# A nanobody interface on R-phycoerythrin subunit beta

A helical surface that mixes small apolar side chains with exposed carboxylates poses a chemical problem: a binder must cover the first without stripping the second of hydrogen-bond partners. The site considered here, on R-phycoerythrin subunit beta (cpeB) of Prochlorococcus marinus subsp. pastoris, is such a surface, bordered by a loop. All structures and binding outcomes below come from computation, not measurement.

Target sequence: MTVSKSNQILSNDRDLENISNKNIEDIKEFINTANSRLDAIDSITNNSHAIAADAVTAMICENQDSVNTKISLDTTNKMSVCLRDGEIILRIVSYLLISDDESVLSKNCLKDLKNTYLALGVPLKNAIRVFELMRDATISDLKSTVNSMKGEKEFLSDLISNTEFQFERIINLLR

Starting nanobody: QLQLVESGGGLVQPGGSLRLSCEASGFTFSSYTMGWYRQAPGKQRELVAFISTGGSTNYADSVKGRFTISRDNAKNTVYLQMNSLRPEDTAIYYCATHTWEGYTLFDYWGKGTPVTVSS

Computed backbone of the complex, before any changes:
Amino acid sequence: MTVSKSNQILSNDRDLENISNKNIEDIKEFINTANSRLDAIDSITNNSHAIAADAVTAMICENQDSVNTKISLDTTNKMSVCLRDGEIILRIVSYLLISDDESVLSKNCLKDLKNTYLALGVPLKNAIRVFELMRDATISDLKSTVNSMKGEKEFLSDLISNTEFQFERIINLLR
Amino acid sequence: QLQLVESGGGLVQPGGSLRLSCEASGFTFSSYTMGWYRQAPGKQRELVAFISTGGSTNYADSVKGRFTISRDNAKNTVYLQMNSLRPEDTAIYYCATHTWEGYTLFDYWGKGTPVTVSS
């Protein structure tokens, strides 16, 4: 809605009534959008194991490591840490999408993630790739959930941008 | 229990096409990433393509544009459509899944189906 004072002068009683009716419909749409946002974010949490597991599997496949024997057992054990941490990260990202409480990043062990992975022998390059694949899969999940809803795509674009921002912050902890 | 059975291999001329199928049993197919691998004589097994649970696909550079992986979750089957086949595509083709049970990765492999591309 353009906010022009000359438009208000031309739109006396009918515009006041229309603005009141529009305000009621805007409030109803906001509530529906908020519920849709919460449902989309809840889908990330409910799918967190599948998203993280698929990302780790995809990273392993991209590197063309042999998976026909237990030769990659050491790599598998190291990357299982990324699976567990990926599930935790997905829950943290879900929280950040709902709130602005950035203190969750400092209250848990994420700030020391790079040193933890170095100490455990987790290859940082592979861990970064896993989290990039998780970001992409999370965005795909958000698109699928929101597109099945009645609503404006504007909040989907906002969810995607915020998701990218939160994942980039987490990925930068490993860089 | 968990079984992967490949079919559709054979002899084909260069430039020809084949469609490989892999039927899975003994697990909830839709919950697993599925892949096709190949092994030529005297060479290491290499990834050809994989398809995620969500349907995202990835291909080895040597097959991009010629091969297409797909899945039919209702039939518990993954497919590899191979077009514009070349002699260097000659190999035994294996269907595989790499599944996380908790935090342990398990590999399940089919018996393989041979593909020969020869004049």

Numbering is sequential along each chain and follows no antibody scheme. Every mutation is in the nanobody, and each mutant is compared with the parent sequence, meaning the best design at that point. Initially, CDR3 residues Trp100 and Tyr103 lie against the target helices, hydrogen bonding to target Thr57 and Glu87, respectively.

## The surface around target Cys61

With methionine in place of Phe50 in CDR2 and tyrosine in place of His98 in CDR3, predicted affinity falls sharply. In the parent, Phe50 covers target Ala58 and Cys61, and His98 meets target Val67. The mutant cannot be placed reliably on the target, so its contacts offer no explanation.

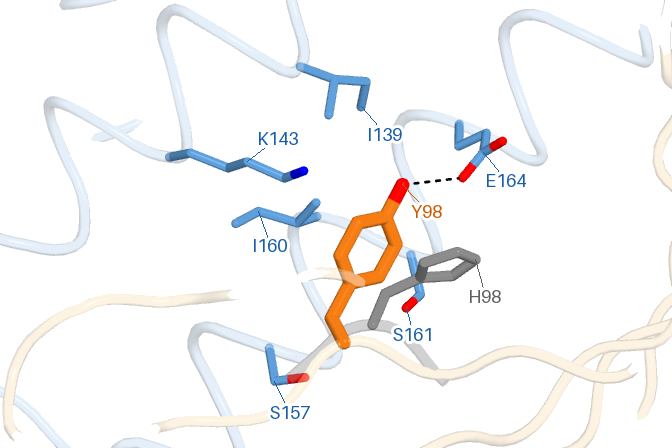
Tyrosine (orange) in place of His98 (gray), with the old binder overlaid on the new pose and target residues including Ile139, Lys143 and Ile160 in blue. In every panel, a dashed line is a polar contact in that particular model; the discussion ignores those that don't recur across predictions.

Serine in place of Thr33 in CDR1, together with tyrosine in place of His98, is expected to reduce affinity greatly. Thr33 hydrogen bonds to target Asp54 and rests against target Thr57. Serine keeps the hydroxyl and loses a methyl, but the binding mode is again uncertain, and neither mutation is isolated.

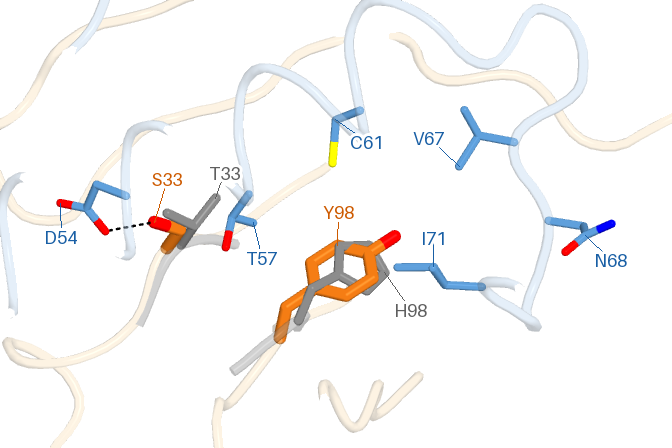
Serine in place of Thr33 and tyrosine in place of His98, with target Asp54, Thr57, Cys61 and Val67.

## The CDR2 edge and the base of CDR3

With leucine in place of Ser56 in CDR2, predicted binding is improved. Serine has no persistent partner, whereas leucine reaches target Leu133, plausibly burying hydrophobic surface at the edge of the site. Leu56 is carried forward.

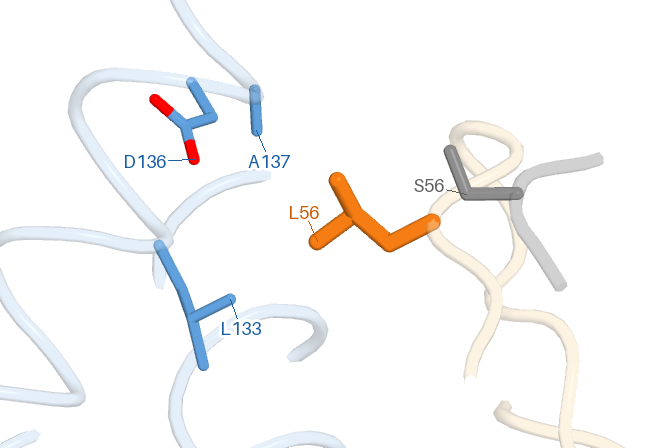
Leucine in place of Ser56, with target Leu133, Asp136 and Ala137.

Valine in place of Ser52 in CDR2, serine in place of Leu56 and tyrosine in place of His98 leave predicted binding essentially unchanged. Valine, like Ser52, only grazes target Asp54. His98 now lies against target Thr57 and Ile71, and tyrosine adds Cys61. Framework Leu47 leaves that cysteine and position 56 loses target Leu133, so gains and losses may cancel.

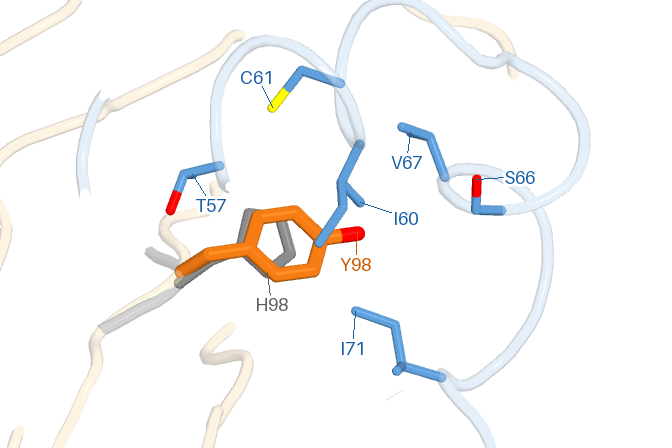
Tyrosine in place of His98, with target Thr57, Cys61 and Ile71.

A mutant with aspartate in place of Ser30 in CDR1, serine in place of Leu56 and tyrosine in place of His98 roughly matches the parent sequence in silico. Position 30 stays outside the interface. Tyr98 hydrogen bonds to Gln64 and the Thr69 backbone in the target loop, perhaps offsetting the weaker contact between position 56 and target Leu133.

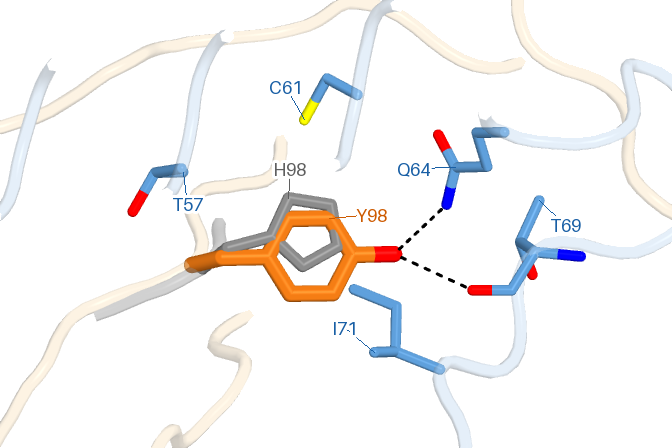
Tyrosine in place of His98, with target Gln64, Thr69 and Ile71.

When tyrosine in place of His98 is the only mutation, predicted affinity rises. The ring gives up target Thr57, keeps Ile71, and gains hydrogen bonds to Gln64 and the Thr69 backbone, suggesting that the longer phenol reaches loop groups that imidazole misses. Nanobody Thr53 also meets target Asp54. Tyr98 joins Leu56 in the parent sequence.

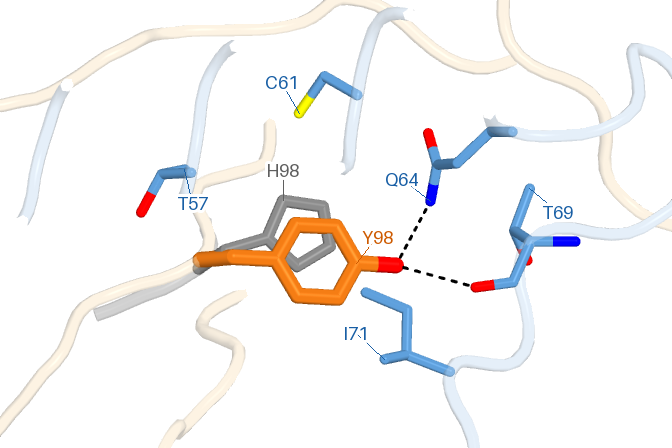
Tyrosine in place of His98, with target Thr57, Gln64, Thr69 and Ile71.

## CDR3 and the target loop

With serine in place of Leu56 and leucine in place of Tyr98, predicted binding is reduced. Leu98 touches target Thr57 but has no hydroxyl, and the tyrosine's hydrogen bonds to the loop disappear. Position 56 also loses its light contact with target Glu62, Arg129 and Leu133, so either mutation may contribute.

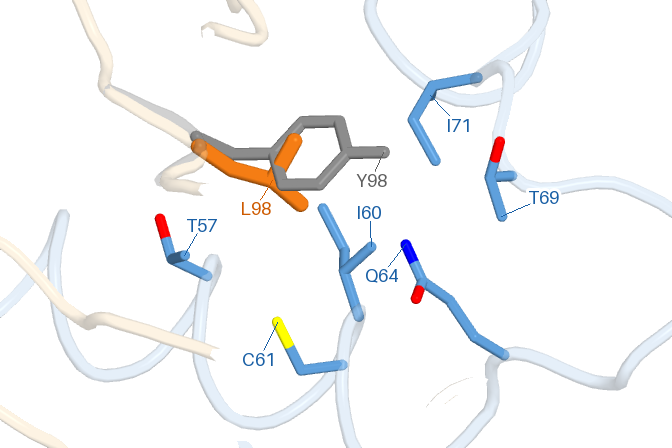
Leucine in place of Tyr98, with target Thr57, Gln64, Thr69 and Ile71.

The combination of serine in place of Leu56 and arginine in place of Thr104 in CDR3 underperforms in silico. Neither residue at 104 engages the target steadily, and Ser56 only skims target Arg129 and Leu133. Nanobody Tyr103 loses its packing against target Glu87, but the contacts otherwise explain little.

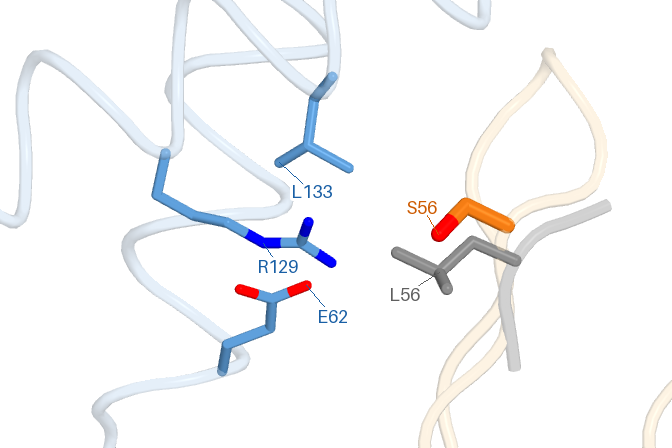
Serine in place of Leu56, with target Glu62, Arg129 and Leu133.

Serine in place of Leu56, paired with phenylalanine in place of Leu105 in CDR3, is expected to reduce affinity. Phe105 keeps the leucine's contacts with target Ile71 and Thr76 and adds Ile60. However, hydrogen bonds from framework Tyr37 to target Gln64 and from Tyr98 to the target Thr69 backbone are lost. The larger ring may disturb the loop, although removing Leu56 could also account for the result.

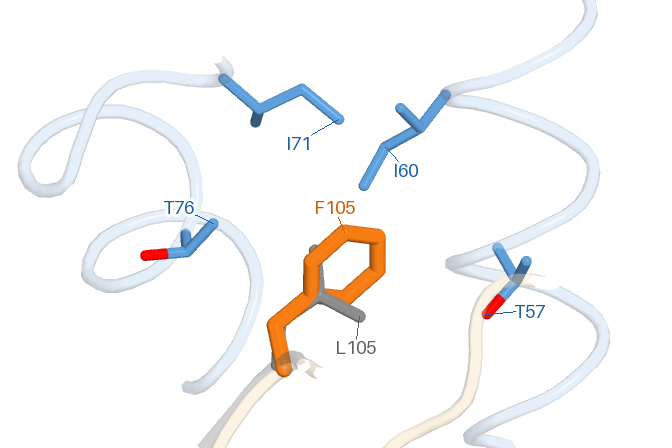
Phenylalanine in place of Leu105, with target Ile60, Ile71 and Thr76.

## The helix bearing target Asp54 and Glu62

Threonine in place of Ser52, alanine in place of Thr97 and histidine in place of Tyr108 are together expected to enhance affinity. Where serine only brushes target Asp54, Thr52 packs against it and forms a hydrogen bond. The nanobody Gly54 backbone also bonds to this aspartate as Thr33 releases it, and nanobody Asn58 bonds to target Glu62. CDR3 positions 97 and 108 lack steady contacts but could act indirectly. All three mutations are retained.

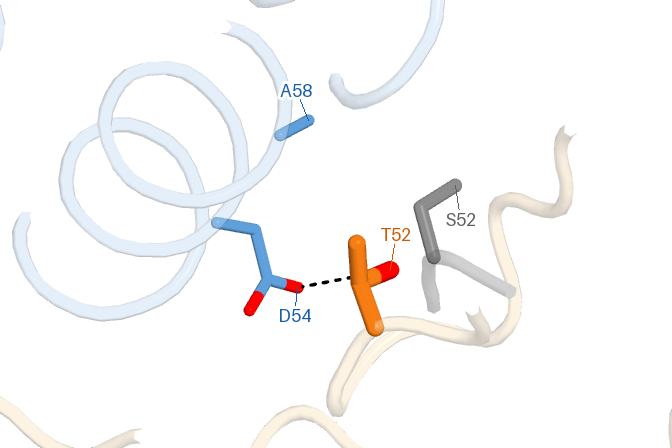
Threonine in place of Ser52, with target Asp54 and Ala58.

With histidine in place of Thr33, tryptophan in place of Phe50 and methionine in place of Trp100, predicted affinity falls slightly. Trp100 spans target Ala53, Val56, Met79, Ser80 and Leu83 and hydrogen bonds to Thr57, whereas the narrower methionine retains only Val56. Other gains may soften this loss: His33 adds target Ala58 and Cys61, and Trp50 reaches target Leu133 and hydrogen bonds to Glu62.

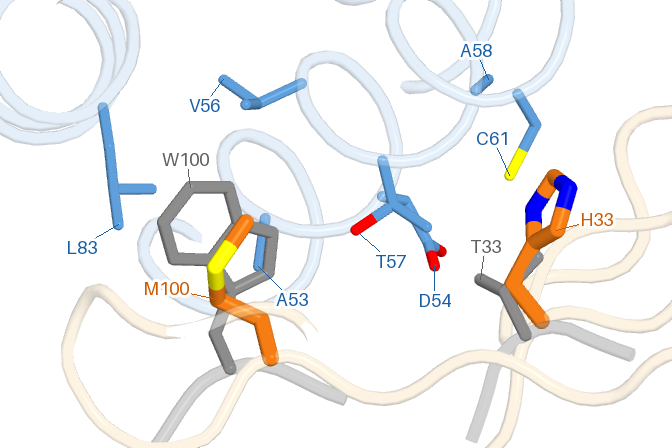
Methionine in place of Trp100 and histidine in place of Thr33, with target Val56, Thr57, Cys61 and Leu83.

A mutant carrying serine in place of Thr52, serine in place of Leu56 and tyrosine in place of His108 underperforms slightly in silico. Ser52 still touches target Asp54 but lacks the hydrogen bond, and position 56 loses glancing contacts with target Leu133 and Asp136. Either could explain a small penalty, while position 108 remains off the interface.

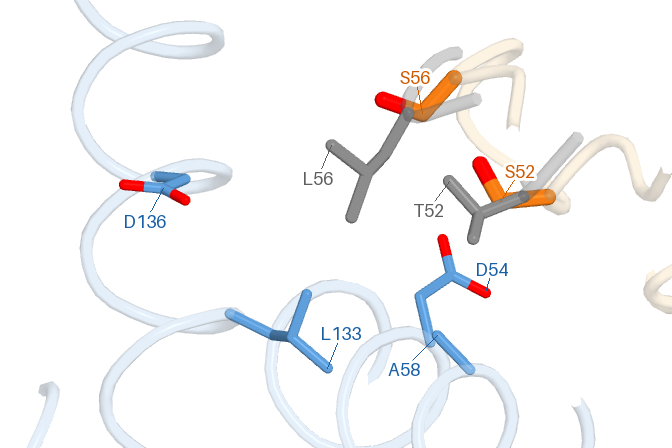
Serines in place of Thr52 and Leu56, with target Asp54, Leu133 and Asp136.

With serine in place of Leu56, threonine in place of Ala97 and tyrosine in place of His108, predicted binding is greatly reduced. None of the new residues contacts the target steadily, yet nanobody Thr52 and Gly54 both release target Asp54, while Thr33 regains its bond there. The contrast with the preceding mutant suggests that Ala97 helps seat the binding loops, although the two also differ at position 52.

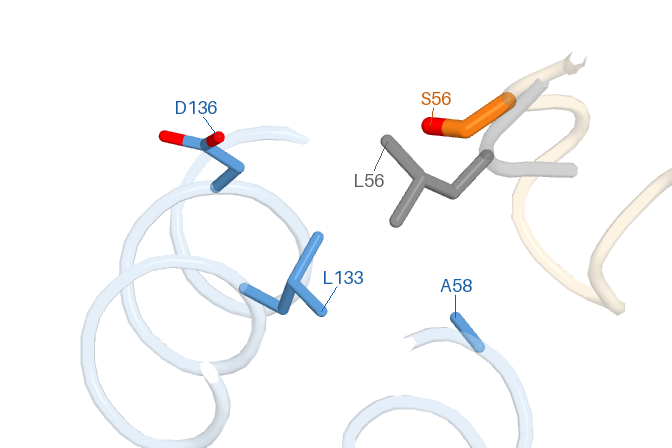
Serine in place of Leu56, with target Ala58, Leu133 and Asp136.

## The flanks of the site

Serine in place of Phe27 and alanine in place of Gly35, both in CDR1, with glutamate in place of Thr104, are expected to enhance affinity slightly. Position 27 has no steady partner, Ala35 gains a faint contact with target Cys61, and position 104 grazes target Thr76 before and after. A new hydrogen bond from nanobody Trp109 to the target Thr69 backbone may reflect an indirect effect. The three mutations enter the parent sequence.

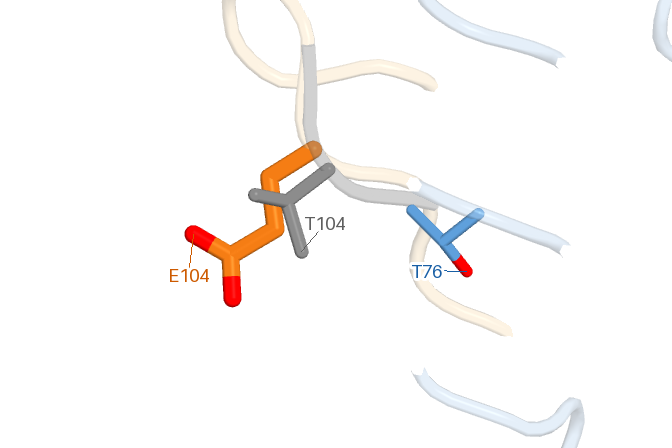
Glutamate in place of Thr104, with target Thr76.

With glutamine in place of Ser31 in CDR1 and glutamate in place of Asp107 in CDR3, predicted binding is about the same. Position 31 stays clear of the target. Asp107 touches target Ile71, and the longer glutamate also bonds to that residue's backbone and reaches target Lys70. Loss of the Trp109 hydrogen bond may offset this, and the parent sequence is kept.

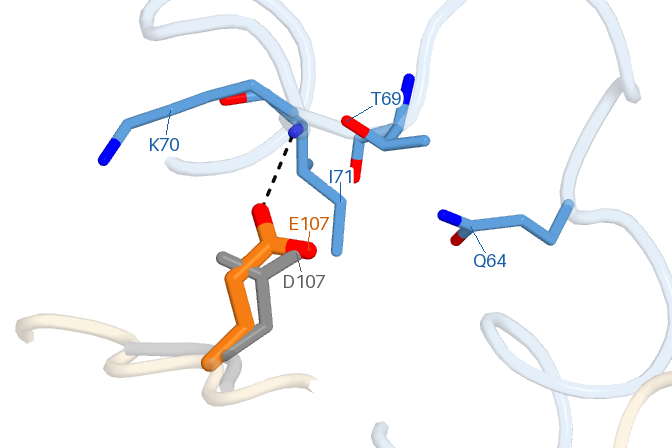
Glutamate in place of Asp107, with target Thr69, Lys70 and Ile71.

A mutant with tryptophan in place of Phe50, arginine in place of Gly54, arginine in place of Glu101 and glutamate in place of Asp107 outperforms the parent sequence in silico. In CDR2, Trp50 trades target Cys61 for Leu133 and hydrogen bonds to Glu62, which a phenyl ring cannot do. Arg54 keeps the backbone bond to target Asp54, extends over target Asn47 and Ala50, and forms a salt bridge with target Asp141. In CDR3, Glu107 again bonds to the target Ile71 backbone, while position 101 has no steady contact. The added donors plausibly suit this acidic surface, although Thr52 loses its hydrogen bond and no mutation is isolated. All four are kept.

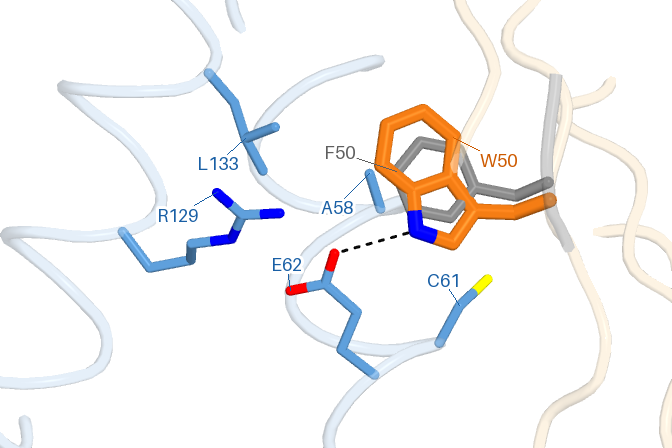
Tryptophan in place of Phe50, with target Ala58, Cys61, Glu62 and Leu133.

## The interface as a whole

This mutant is the best design overall, with a confidently modelled interface and predicted binding far better than that of the starting nanobody.

Final sequence: QLQLVESGGGLVQPGGSLRLSCEASGSTFSSYTMAWYRQAPGKQRELVAWITTRGLTNYADSVKGRFTISRDNAKNTVYLQMNSLRPEDTAIYYCAAYTWRGYELFEHWGKGTPVTVSS

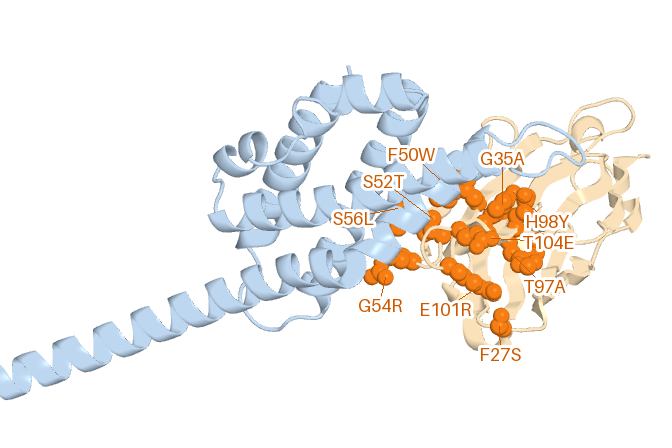
The whole final complex, with the target pale blue, the nanobody pale orange and side chains that differ from the start as orange spheres.

The predictions favor aromatic side chains that both cover apolar surface and form hydrogen bonds. Nanobody Trp100 and Tyr103 do this around target Leu83, Tyr98 at target Gln64 and Ile71, and Trp50 at target Ala58 and Glu62. The target's carboxylates are matched with donors: Thr33 and the CDR2 stretch from 52 to 54 surround target Asp54, Asn58 meets target Glu62, and Arg54 pairs with target Asp141.

Leucine at 56 and tyrosine at 98 have the clearest support, since each improves predicted binding as a single mutation; the case for a small residue at 97 is indirect. On evidence from combined mutations, the predictions disfavor replacing the aromatic residues at 98 or 100 with aliphatic ones, enlarging Leu105, or returning to serine at 56 and threonine at 97.